A binder for this site on the DUF427 domain-containing protein from Hyphomonadaceae faced a mixed chemical problem: aromatic rings and prolines lay among charged side chains and exposed backbone groups. Covering the nonpolar surface risked burying polar atoms without partners. The binder was a nanobody (VHH), numbered here sequentially along its chain, as is the target. All structures were models, and whether binding rose or fell was computed, never checked by experiment.

Target sequence: MRRHLEPSPDHPISIESKATPVRIILAGEPVLVSRSHLELREASYPPALYLPHEEMDLSHLVPSDHSTWCPYKGEASYYHLRQADGTMVENAVWTYETPFPAVASIKNALAVYPDRVDAIQVG

Starting nanobody: EVQLVESGGGLVQPGGSLRLSCVGSGRGFSTYSMGWYRQAPGQEPEFLARIYPDGIINYADSVKGRFTISRDLAKSTVYLQMDYLKPEDTAVYYCNALIGELLEEAWGQGTQVTVSS

The nanobody initially made most of its contacts through CDR3, with help from CDR1, CDR2 and the framework. Each mutant was built on the best design so far, the incumbent, and compared with it.

The first mutant carried L103W, at a CDR3 leucine that rested against target E42 and Y45. The replacement was predicted to be neutral, and the starting design stayed. Tryptophan additionally reached target H11 and A43, and binder E101 met target Y45, but binder S33 and P53 lost their hold on that tyrosine, including the S33 hydrogen bond. Gains and losses may have cancelled.

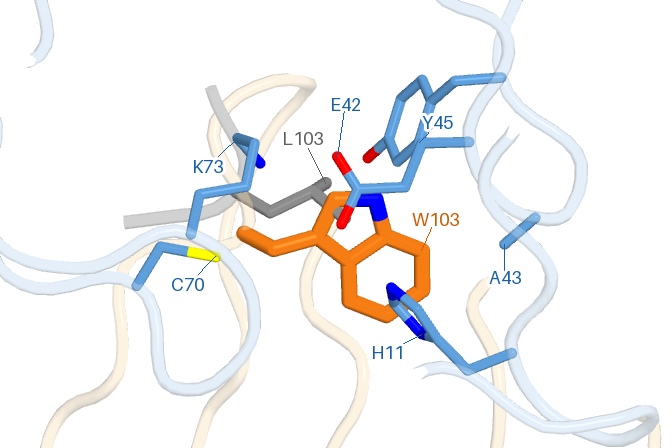
L103W beside target H11, E42, A43 and Y45, with the old side chain gray, the new one orange and target residues blue. Here and below, any dashes link polar atoms that lie close in one sampled model; the text follows the consensus of the predictions, so the two can differ.

L103H was then paired with E105D. Binder L103 lay on target E42 and Y45, while E105, also in CDR3, formed a salt bridge with target R3, hydrogen-bonded backbone to backbone with W69 and touched P71. The predicted effect was negative. No reliable pose emerged; the shorter aspartate may have struggled to reach the arginine, though histidine could also have been responsible.

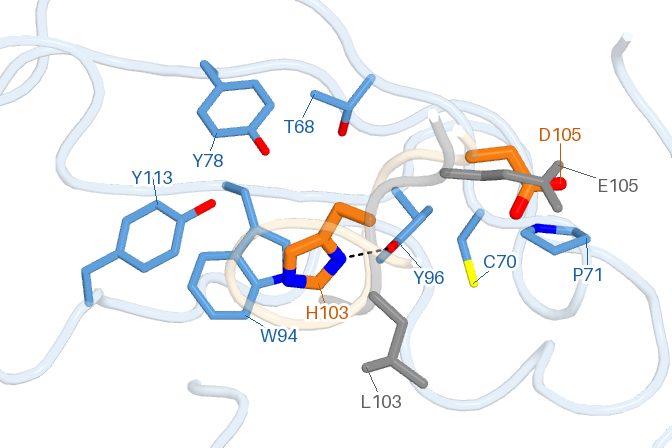
L103H and E105D with target T68, C70, P71 and W94.

E104H and E105V altered adjacent CDR3 glutamates, the former lying against target T68 and the latter paired with target R3. Together they were predicted to diminish binding. The complex could not be modelled with confidence, but valine cannot form a salt bridge, which offered one explanation.

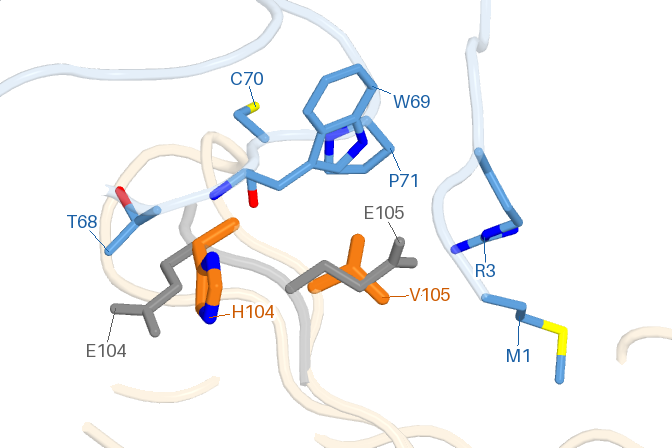
E104H and E105V overlaid on the earlier pose, near target R3, T68, W69 and P71.

Another mutant, L103F with E105F, put phenylalanine in place of both the leucine on target Y45 and the glutamate at target R3. The pair was predicted to be deleterious. Its placement was uncertain, and lost charge could not be separated from added bulk.

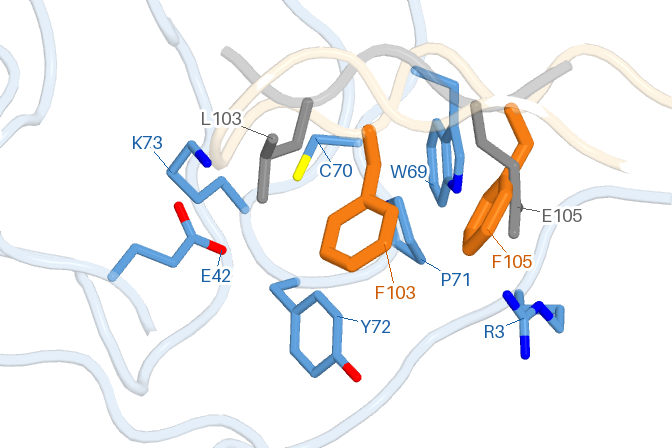
L103F and L103's fellow replacement E105F overlaid on the earlier pose, near target R3, E42 and P71.

L98E and L103H exchanged two CDR3 leucines, which covered target P71 and target E42 and Y45, respectively. The predicted effect on binding was negative, and no dependable pose resulted. Both replacements made nonpolar contacts more polar, and burying a carboxylate against proline would probably be costly.

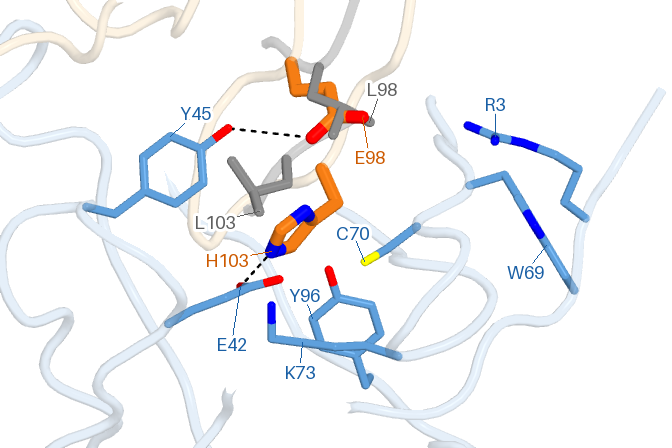
L98E and L103H with target R3, E42, Y45 and W69.

N96S shortened an asparagine at the base of CDR3 that only grazed target R3. It was predicted to diminish binding, leaving the nanobody without a well-defined position. So faint a contact did not explain the result; the asparagine may have supported the loop's shape.

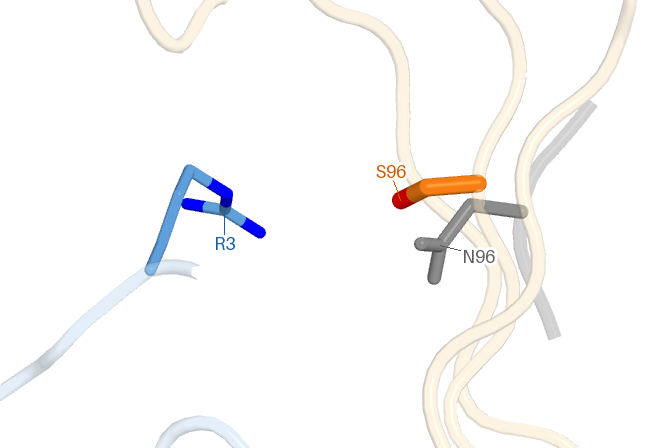
N96S near target R3.

E105L, on its own, changed the glutamate that engaged target R3, W69 and P71. The prediction was deleterious, with no trustworthy pose. Leucine could in principle keep the backbone hydrogen bond and cover the proline, so the missing charge was the likeliest cause.

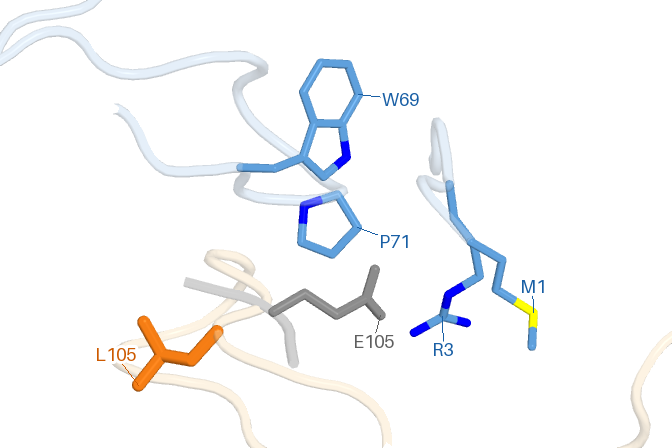
E105L overlaid on the earlier pose, near target M1, R3, W69 and P71.

L103K and E105Y placed lysine where leucine had met target E42 and Y45, and tyrosine where glutamate had met target R3. This mutant was predicted to diminish binding and gave no convincing complex. Any attraction between lysine and target E42 apparently fell short of compensating for what was removed.

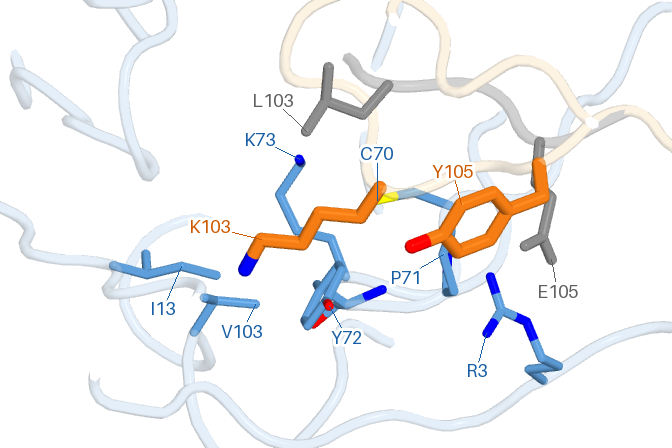
L103K and E105Y overlaid on the earlier pose, near target R3, P71, Y72 and K73.

D54N and E101M came together. Binder D54, in CDR2, had no consistent target contact, whereas E101, in CDR3, leaned on target W94 and P114. The predicted effect was positive, and this mutant became the incumbent. Methionine kept the same partners, N54 brushed target S44, and binder L102 lost a backbone hydrogen bond to target Y96. An uncharged, flexible side chain plausibly suited the tryptophan and proline better than a carboxylate, although neither replacement was tested alone.

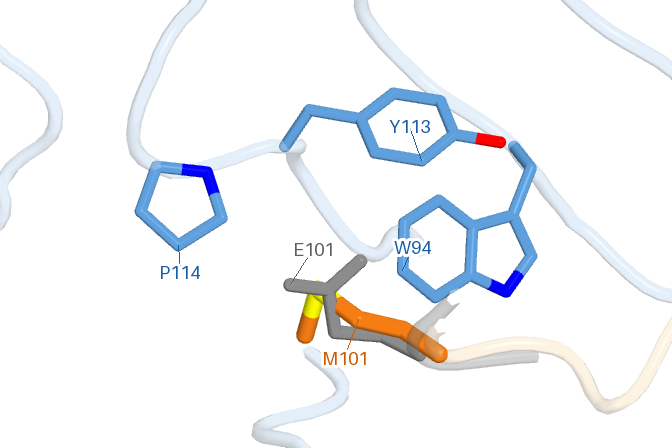
E101M against target W94, Y113 and P114.

On this new background, E105L again removed the glutamate paired with target R3. It was predicted to be strongly deleterious, and the pose was again unresolved. The changes at binder positions 54 and 101 had evidently not made the salt bridge dispensable.

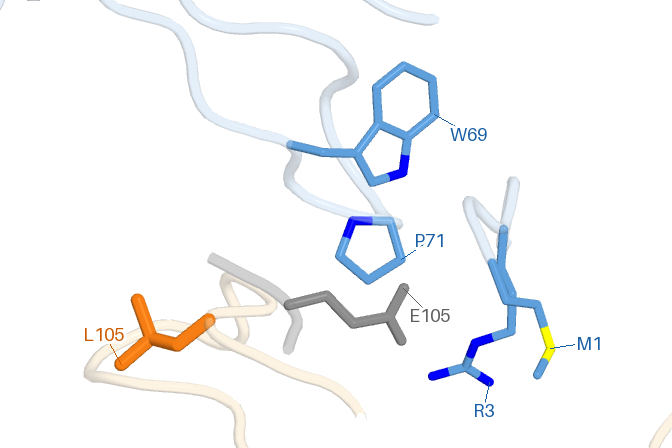
E105L overlaid on the incumbent's pose, near target M1, R3, W69 and P71.

L103W was also revisited, at the leucine still touching target E42 and Y45. This time it was predicted to boost binding, and it joined D54N and E101M in the incumbent. The indole spread across target H11, E42, A43 and Y45, binder M101 gained contact with target Y45, and no losses appeared elsewhere. The broader ring probably paid off because its extra coverage no longer came with a sacrifice.

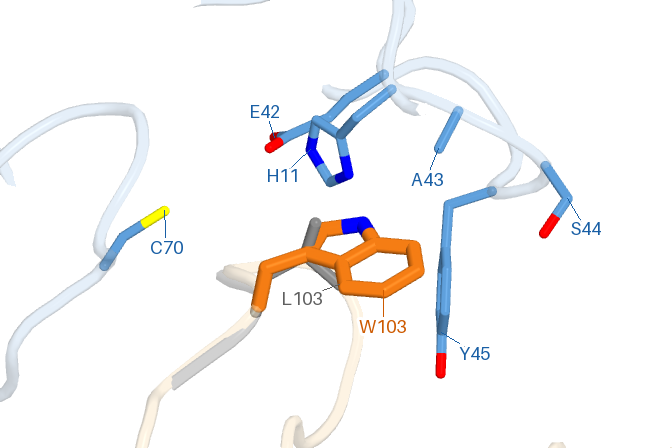
L103W among target H11, E42, A43 and Y45.

G100L added a side chain to a CDR3 glycine that only skimmed target Y45. The predicted effect was strongly negative. No pose was credible, perhaps because leucine crowded its neighbours or disfavoured a backbone turn open to glycine.

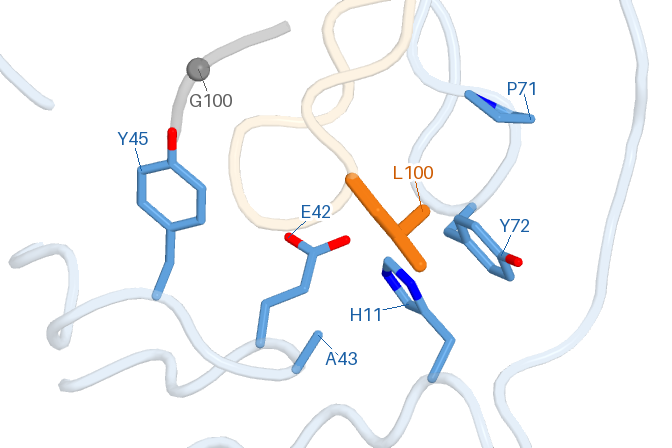
G100L overlaid on the earlier pose, near target H11, E42, A43 and Y45.

G100L was next combined with M101E, changing both the glycine near target Y45 and a methionine now nestled among target Y45, A48, W94, Y113 and P114. The combination was predicted to diminish binding sharply, and its binding mode remained unclear. G100L alone had done similar harm, so the glutamate's share was unknown.

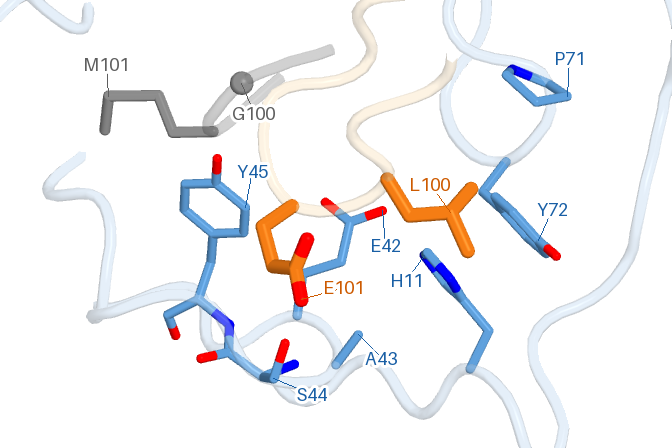
G100L and M101E overlaid on the earlier pose, near target H11, E42, Y45 and P71.

L102V and W103Y trimmed two neighbouring CDR3 residues. The leucine had contacted target W94 and Y113 and hydrogen-bonded through its backbone to K73; the tryptophan had covered target H11, E42, A43 and Y45. The pair was predicted to be beneficial, and both were carried forward. Valine preserved the leucine's contacts, while tyrosine kept the tryptophan's and added hydrogen bonds to the backbone of target E42, S44 and Y45. Its hydroxyl probably satisfied polar groups that the indole had merely covered.

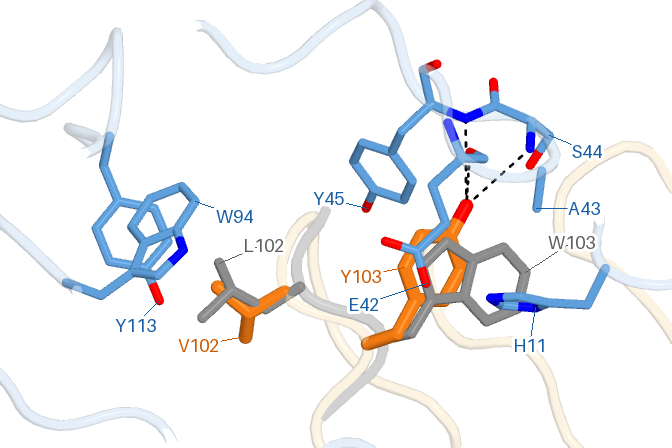
L102V and W103Y with target E42, S44, Y45, W94 and Y113.

G100L and M101E were tried on this incumbent too, at the glycine beside target Y45 and the methionine in the largely aromatic patch around target W94. The predicted effect was markedly negative. The nanobody adopted a different pose: L100 took up target H11, E42 and Y45, while E101 touched A48 and W94 and made backbone hydrogen bonds to K73 and Y96. These resembled the earlier partners of binder positions 103 and 102, suggesting that the loop had slipped into a less favourable register.

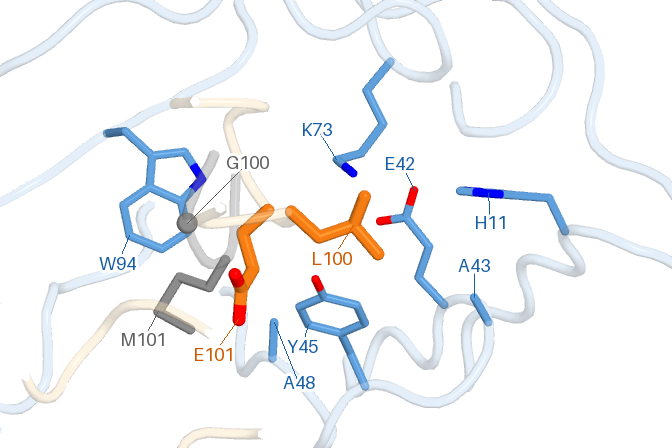
G100L and M101E with target H11, E42, Y45, A48, K73 and W94.

Y103I and E104N replaced the tyrosine bonded to the backbone of target E42, S44 and Y45, and the glutamate lying on target T68. They were predicted to be highly deleterious, and no clear pose was found. Isoleucine offered neither ring nor hydroxyl, a likely cost, though the asparagine may have contributed.

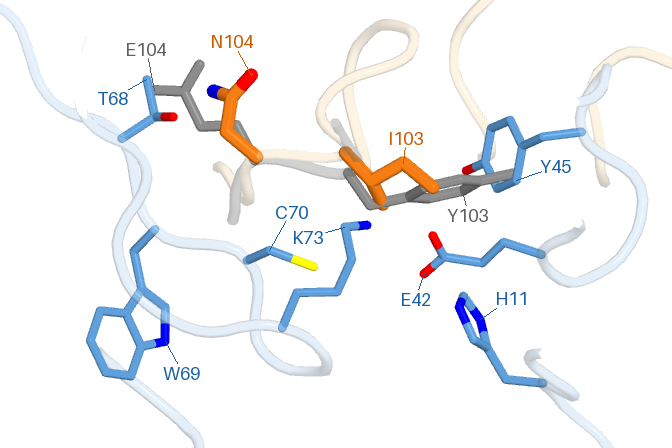
Y103I and E104N with target H11, E42, Y45 and T68.

V102P changed the valine that sat on target W94 and Y113 and bonded through its backbone to K73. Proline was predicted to diminish binding greatly, with no firm placement. It lacks an amide hydrogen and restricts the chain, either of which could have disrupted that backbone pairing.

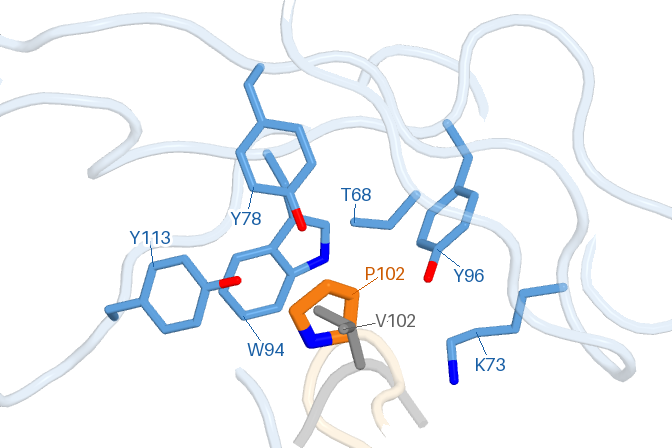
V102P with target K73, W94, Y96 and Y113.

Y103W exchanged only the tyrosine that covered target H11, E42, A43 and Y45 and bonded to the nearby backbone. The predicted effect was negative, so tyrosine stayed. Tryptophan touched the same residues but made none of those hydrogen bonds. This isolated tyrosine's advantage and pointed to its hydroxyl as the cause.

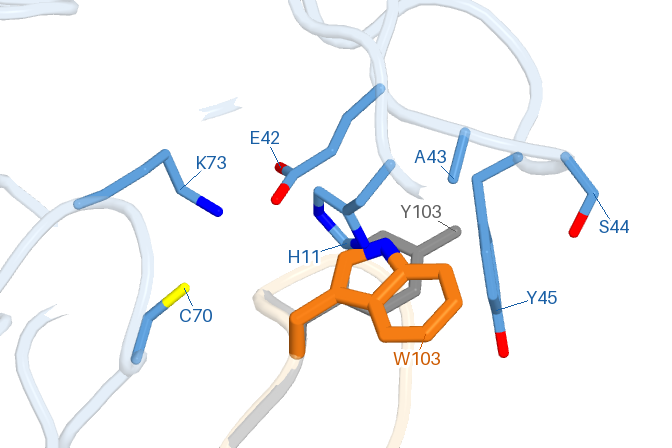
Y103W beside target H11, E42, A43, S44 and Y45.

The best design overall carried D54N, E101M, L102V and L103Y. It was predicted to bind far better than the starting nanobody, with moderate confidence in the modelled interface.

Final nanobody: EVQLVESGGGLVQPGGSLRLSCVGSGRGFSTYSMGWYRQAPGQEPEFLARIYPNGIINYADSVKGRFTISRDLAKSTVYLQMDYLKPEDTAVYYCNALIGMVYEEAWGQGTQVTVSS

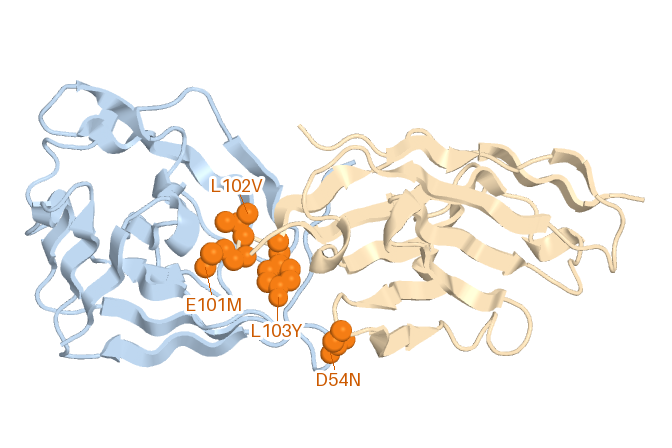
The whole final complex, with the target pale blue, the binder pale orange and side chains that differ from the start as orange spheres.

The predictions favoured an interface carried by CDR3. Binder position 103 did best with tyrosine, which both covered the patch around target Y45 and bonded to its backbone. Methionine at 101 suited the nonpolar surface around target W94, Y113 and P114, although its gain was never separated from D54N. Position 102 accommodated leucine or valine, with its backbone free to bond to target K73, and 105 called for glutamate opposite target R3. Binder L98 on target P71 and E104 on target T68 were retained but never varied alone, and framework residues, including Y37 and W107, covered the target's M1 and R3.

The predictions argued against removing the charge at binder position 105, adding leucine's bulk at G100, placing proline at 102 or shortening N96 to serine. They favoured side chains that covered the target's nonpolar patches while leaving the loop's shape and polar pairings intact.